Target, a YkgJ family cysteine cluster protein from Paraburkholderia: MYSAIAWNAFKEANVNPPEFVCNGCGKCCTGGTDDLGVLLLPDDISRIADYLNLNPDEFVEKCCDSRPLPVSSKLEMRKLRMEGGRCIFLRTDNLCAIHDVKPLQCETGPFGMFWDGELRYECMRQISKESIQRAKAETVREFSIHFSRFRANQKPF

Starting design, a 63-residue minibinder: MSLKEILRMARDPDESDETLKAILSGLSLYEIIDLFALAVDDDDIDEEEAERVKKRIVRILSQ

A model of the two together, with the target as the first chain:
């Protein structure tokens, strides 16, 4: 629903601005490393599927891959599918087709995905160290909540 | 340092939060997620301890 112009309007309306604003460079949506992947929480899957007018199972089948976790063959997460080193939702104009409903990992930018102690993306260079740490902590907290349900023998999706 | 060694440190109440913060701050989101998976999937870690360890990690990273 929201464009970059709409997000700026939230900021101007004195709503707390997002700590991270994607500048549309496409760099974190592309790549060929084995570790590249946007991990999806169950709420991400439900929200994106609804946005695309798909049920969650259709969305997972068409748009996601499985990511087994290294410590258990029975634990896995979904991640967004990549094709030719590009996220399937990355358009040829470097805009995201699901920008209005981006996964939490994408909302907080590359802070947790590829953070190695250096600011390698232009969009990160104007963000305070405190804001980067807060975004990382908020993202980690949401994933922690997800894993609190594992012992209840519930699939996260 | 392996994720299993980091998990052992996070389980140890005598391990300082300062030491853990230095280590955890260098981990990617992907590595932290794997650490959570280790904690909840380990048969030697009960649900209460797994929750304490995850909460400790989140608290340290929030400082």
């Amino acid at each position: 629903m929201y464009s970059a112009i709409a997000w700026n309007a939230f900021k101007e309306a004195n709503v707390n601005p997002p700590e991270f604003v994607c500048n549309g460079c496409g760099k974190c949506c592309t790549g060929g490393t084995d570790d590249l992947g946007v991990l999806l929480l169950p709420d991400d899957i439900s929200r994106i599927a609804d946005y695309l007018n798909l049920n969650p199972d259709e969305f997972v089948e068409k748009c996601c891959d499985s990511r087994p976790l290294p410590v258990s063959s029975k634990l896995e997460m979904r991640k967004l599918r990549m094709e030719g080193g590009r996220c399937i939702f990355l358009r040829t104009d470097n805009l995201c087709a699901i920008h209005d409903v981006k996964p939490l990992q994408c909302e907080t930018g590359p802070f947790g995905m590829f953070w190695d102690g250096e600011l390698r993306y232009e969009c990160m260079r104007q963000i305070s160290k405190e804001s980067i740490q807060r975004a990382k902590a908020e993202t980690v907290r949401e994933f922690s909540i997800h894993f609190s349900r594992f012992r209840a023998n519930q699939k996260p999706f | 340092m392996s994720l299993k060694e980091i998990l052992r440190m996070a389980r140890d109440p005598d391990e300082s939060d300062e030491t853990l913060k230095a280590i955890l701050s260098g981990l990617s989101l992907y590595e932290i997620i794997d650490l959570f998976a280790l904690a909840v999937d380990d048969d030697d870690i009960d649900e209460e301890e797994a929750e304490r360890v995850k909460k400790r990690i989140v608290r340290i990273l929030s400082q």

The site combined a target helix bearing K136, V140, F143, F147 and R151 with loops around target L39 and L69–S72. The binder's third helix lay across it, flanked by its second and fourth. All structures and binding changes here came from a computer model, not from measurement. Each variant was compared with the parent sequence, the best design up to that point.

The first variant carried L29E and I32L, in the third helix. Binder L29 had touched target Q105, G112, T139 and F143, and binder I32 had met target V140. Predicted affinity decreased. E29 shifted to target M113 and F114, while L32 only grazed V140, suggesting a looser hydrophobic fit.

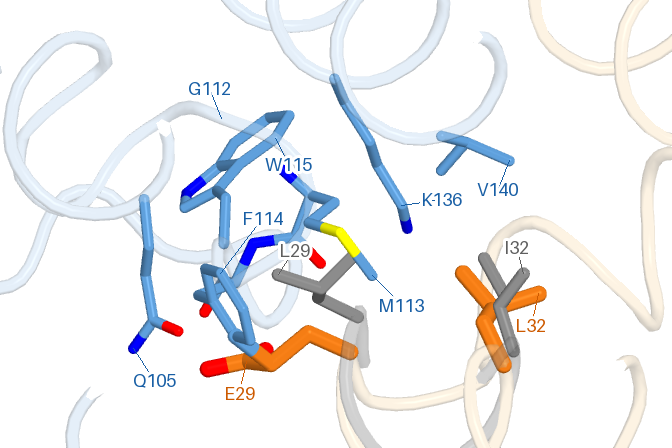
L29E and I32L near target M113, F114 and V140, with old side chains gray, new ones orange and target residues blue. The close-ups each come from a single predicted structure, whose polar contacts are dashed; a bond that most other predictions lack is treated as absent in the text.

V40R replaced a valine that rested on target F147 and hydrogen-bonded through the backbone to target R151; V58H replaced one against target R141. The pair came out behind in the prediction, with no reliable pose. Arginine beside R151 may have been repelled.

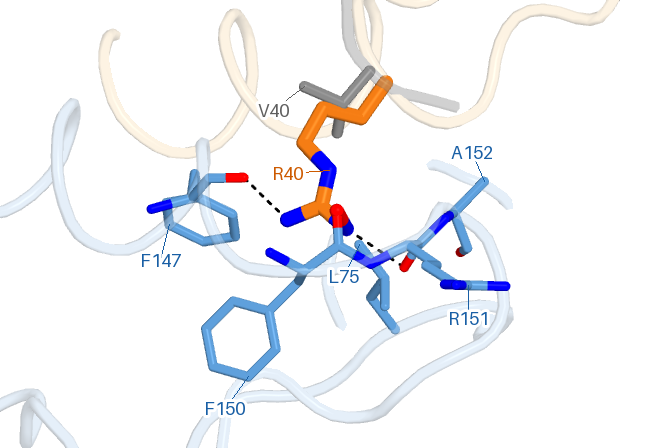
V40R near target F147 and R151.

L27D changed a loop residue with a backbone hydrogen bond to target K136, and E47W a fourth-helix residue that brushed target R151. The calculation strongly disfavored them. The complex could not be placed with confidence, leaving the cause unclear.

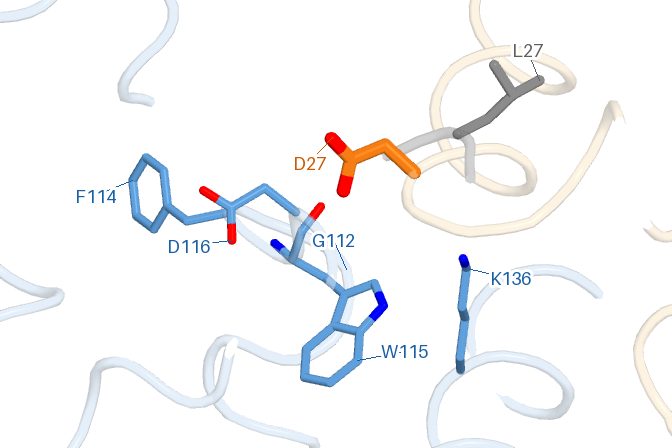
L27D, overlaid on the parent's pose, near target W115 and K136.

L29Q revisited the leucine against target Q105 and F143, while D41K removed a hydrogen bond to target S72 and a salt bridge to target K74. Predicted affinity was essentially unchanged. Q29 retained target G112 and T139, and K41 leaned on target L75. Neither original side chain seemed indispensable.

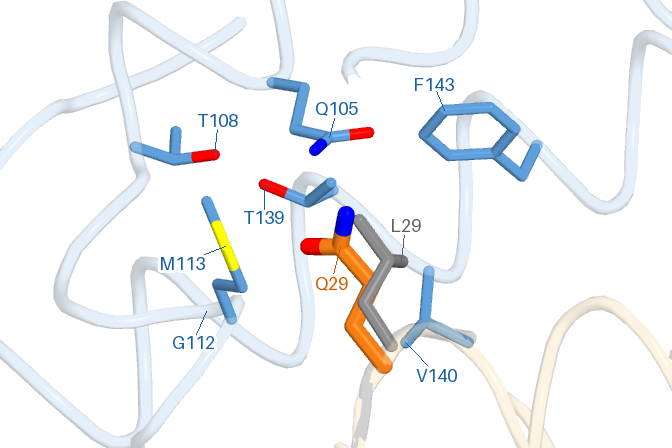
L29Q near target G112, T139 and F143.

L27Y, D34V and D42W altered the loop residue bonded to target K136, an aspartate against target P70 and another at the fringe of target R151. This variant came out far behind in the prediction. No dependable pose emerged to distinguish the three swaps.

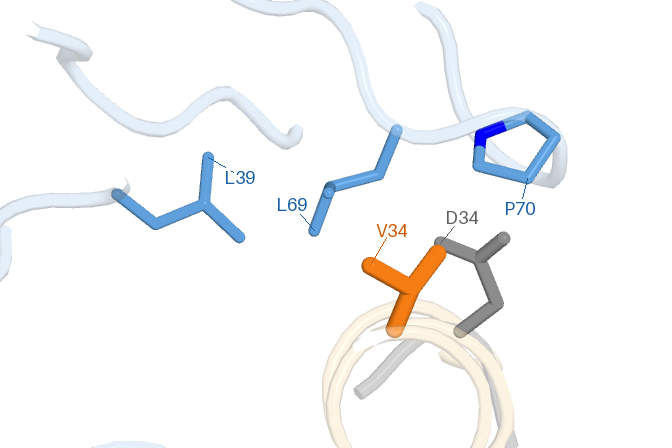
D34V, overlaid on the parent's pose, near target L69 and P70.

A37L enlarged an alanine between target L69 and F147, and S62M replaced a serine just reaching target A137. The prediction was about level. L37 met target L75 and F147, and M62 settled on A137, but binder F36 lost target F143, so gains and losses may have cancelled.

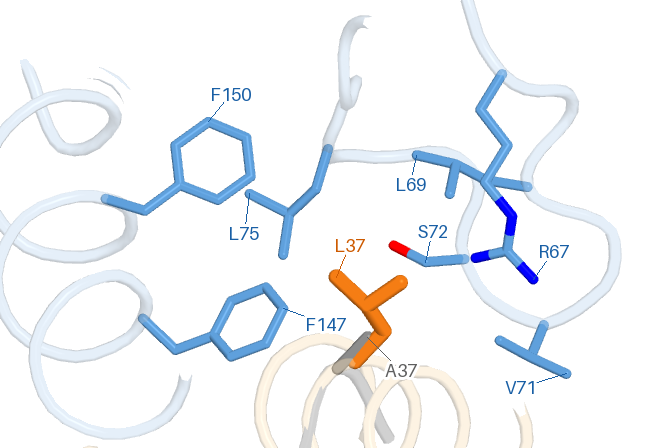
A37L near target L69, L75 and F147.

Y30K, F36G and A37E all fell in the third helix. The tyrosine had touched target L39, the phenylalanine target V140, F143, S144 and F147, and the alanine target L69 and F147. Predicted affinity decreased sharply, and the pose was uncertain. Removing two rings and adding charges probably spoiled the nonpolar face.

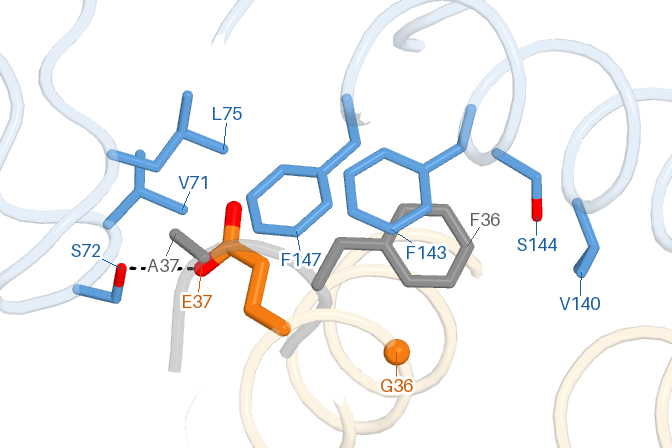
A37E and F36G near target V140, F143 and F147.

L27I changed the loop leucine bonded to target K136, and I32A shortened the side chain on target V140. The calculation favored this variant, and it became the parent sequence. I27 only skimmed target W115, and A32 V140, while binder D41 traded its salt bridge for contacts with target V71, S72 and S73. The binder may have reseated, though the contacts did not clearly explain the gain.

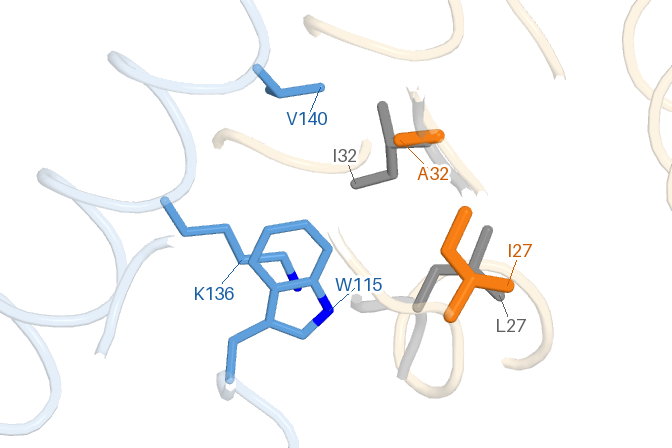
I32A and L27I near target W115, K136 and V140.

L24M replaced a second-helix leucine glancing off target W115, and I33Y an isoleucine on target F143 and F147. Predicted affinity fell steeply, without a trustworthy pose. Tyrosine may have been too large for the space beside those rings.

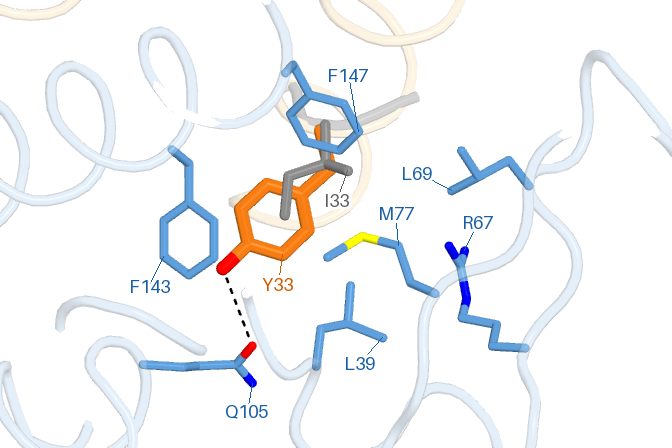
I33Y near target L39, F143 and F147.

Y30E removed a ring that lay on target G37 and L39 and hydrogen-bonded to target Q105 and the G37 backbone. Alongside it, L61H changed a residue resting on target V140, with a backbone bond to target Q133. Both together were heavily disfavored by the calculation. The pose was unresolved, but polar replacements plausibly suited those packing roles poorly.

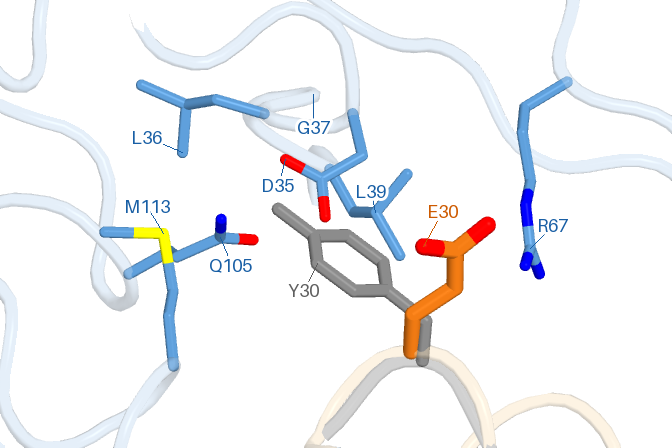
Y30E, overlaid on the parent's pose, near target G37, L39 and Q105.

A32I restored isoleucine where alanine had scarcely reached target V140, and A50S changed a fourth-helix position without steady target contact. The variant came out ahead in the prediction, and both swaps were kept. I32 again packed against V140, S50 grazed target R151, and binder L61 gained target A137 while losing its Q133 bond. Better packing may have helped, but since removing I32 had also accompanied a gain, its own contribution remained uncertain.

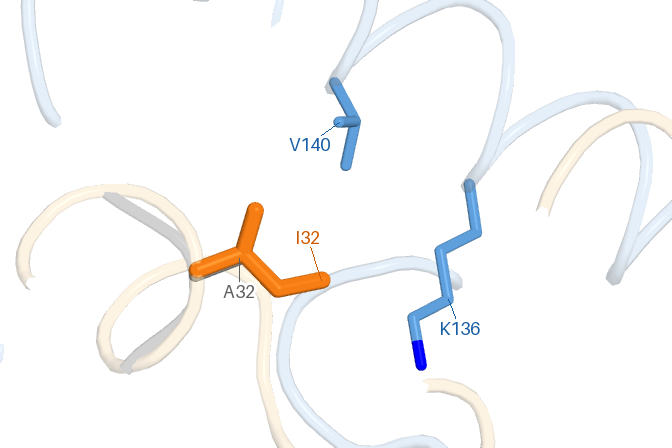
A32I near target K136 and V140.

F36P, L38Q and K54R replaced the ring on target V140, S144 and F147, a leucine on target P70, and a lysine on F147, respectively. Predicted affinity dropped substantially, and no convincing pose was found. Proline probably both distorted the helix and left the ring's space empty.

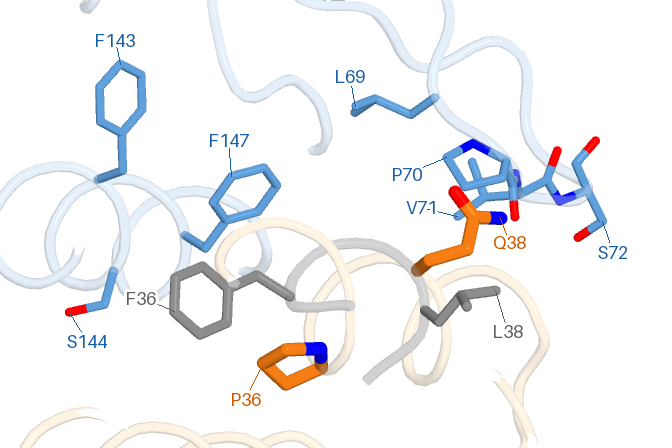
F36P and L38Q, overlaid on the parent's pose, near target P70, S144 and F147.

I33V trimmed the side chain among target L39, F143 and F147, while D46G changed a loop residue in slight contact with target R151. Predicted affinity increased, giving a new parent sequence. Both positions kept their partners, so the contacts offered no explanation; an easier fit for valine or a more flexible loop was possible.

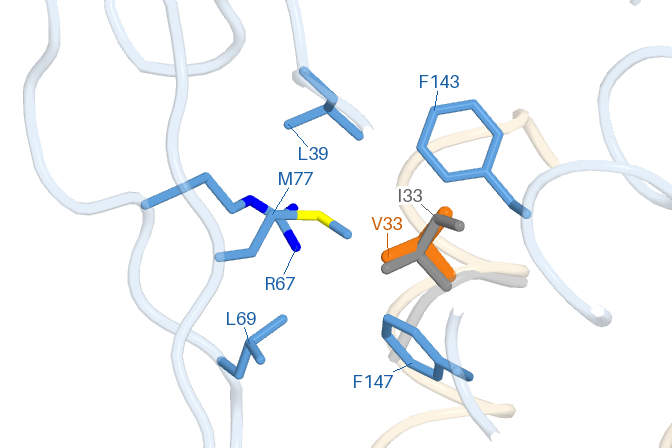
I33V near target L39, F143 and F147.

V33L enlarged that valine, and D41Y replaced an aspartate that touched target V71 and hydrogen-bonded to target S73. The variant landed far behind in the prediction. L33 lost target L39, Y41 exchanged the hydrogen bond for packing on target L75, and binder F36 lost target F143. The added bulk may have displaced the helix.

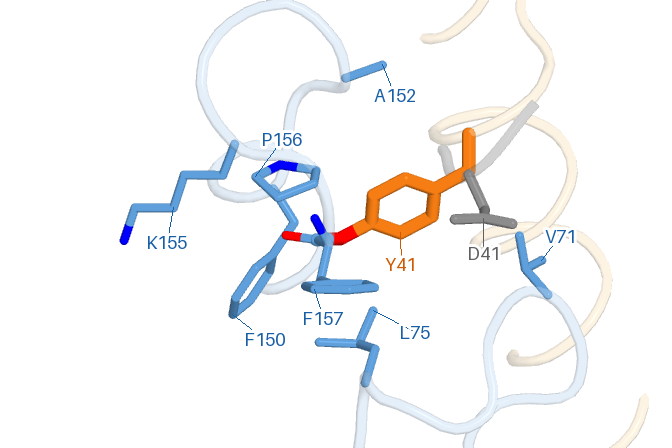
D41Y near target V71 and L75.

Y30V removed the ring contacting target L36, G37, L39 and F114, with its two hydrogen bonds, and D34L removed an aspartate on target P70 that now paired with target R67. The calculation disfavored this by a wide margin. V30 reached only target L36, while L34 lay on target L69, P70 and V71. The new packing apparently could not replace the lost ring and polar links.

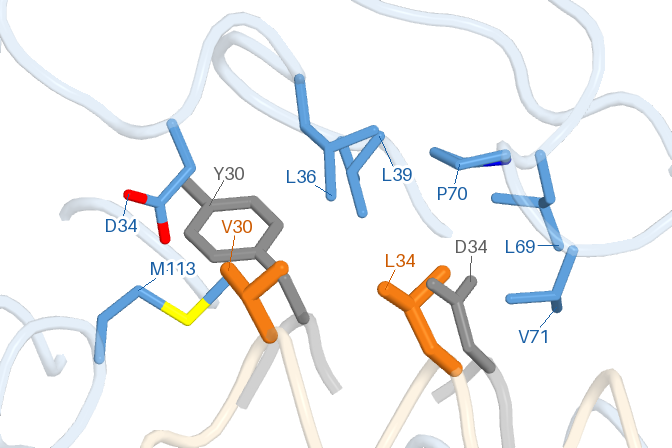
Y30V and D34L near target L36, L39 and P70.

Y30W put a larger ring in the same place, and A37E charged the position between target L69 and F147. Predicted affinity decreased greatly. W30 kept the target G37 bond and reached target R67 and K79, but lost the bond to target Q105; E37 left F147 for target V71. The missing bond or a carboxylate in nonpolar surroundings could have been responsible.

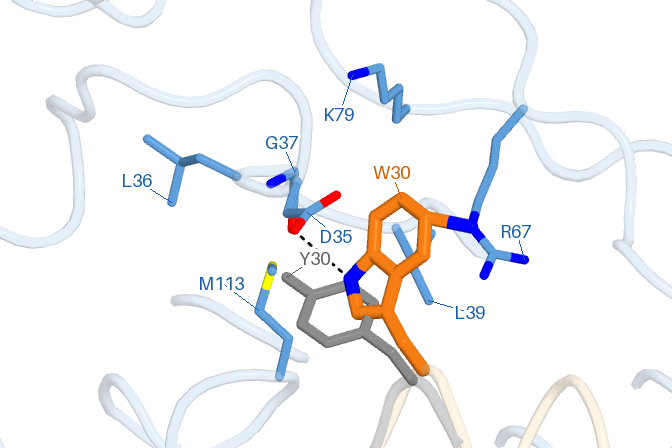
Y30W near target G37, L39, R67 and K79.

G26R changed a second-helix glycine grazing target D116. In the fourth helix, K54L replaced a lysine on target S144 and F147, and S62R a serine at the edge of target A137. The trio came out ahead in the prediction and was retained. R26 only brushed target K136, L54 rested on F147, and R62 packed on A137 and formed a salt bridge with target E138, despite also touching the like-charged target R141. That bridge and a nonpolar partner for F147 were plausible contributors.

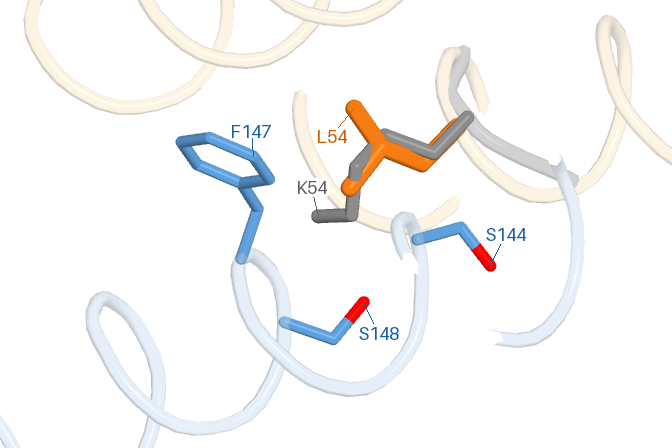
K54L near target S144, F147 and S148.

This was the best design overall, far ahead of the start in predicted affinity and with a confidently modelled interface. It carried G26R, L27I, I33V, D46G, A50S, K54L and S62R.

Final sequence: MSLKEILRMARDPDESDETLKAILSRISLYEIVDLFALAVDDDDIGEEESERVLKRIVRILRQ

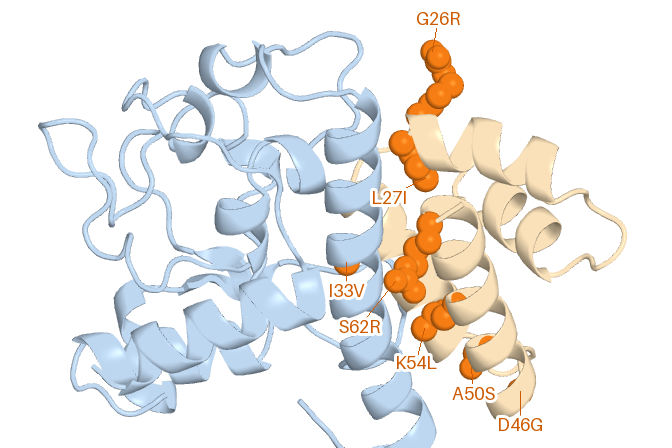
The final complex, with the target pale blue, the binder pale orange and side chains differing from the start as orange spheres.

Because swaps always came in groups, the lessons for single positions remained inferences. The predictions favored a nonpolar binder face over target V140, F143 and F147: phenylalanine at 36, compact valine at 33, and aliphatic residues at 32, 37, 40, 54 and 61. They favored tyrosine at binder 30, packing on target L39 and bonding to target G37 and Q105; every variant replacing it fell far behind. Around the rim, the favored design used binder D34 against target R67, binder R62 against target E138, and backbone hydrogen bonds to target K136 and R151. Binder positions 29 and 41 tolerated glutamine and lysine together. The predictions argued against leucine or tyrosine at 33, glycine or proline at 36, aspartate or tyrosine at 27, and charges at 37 or 40.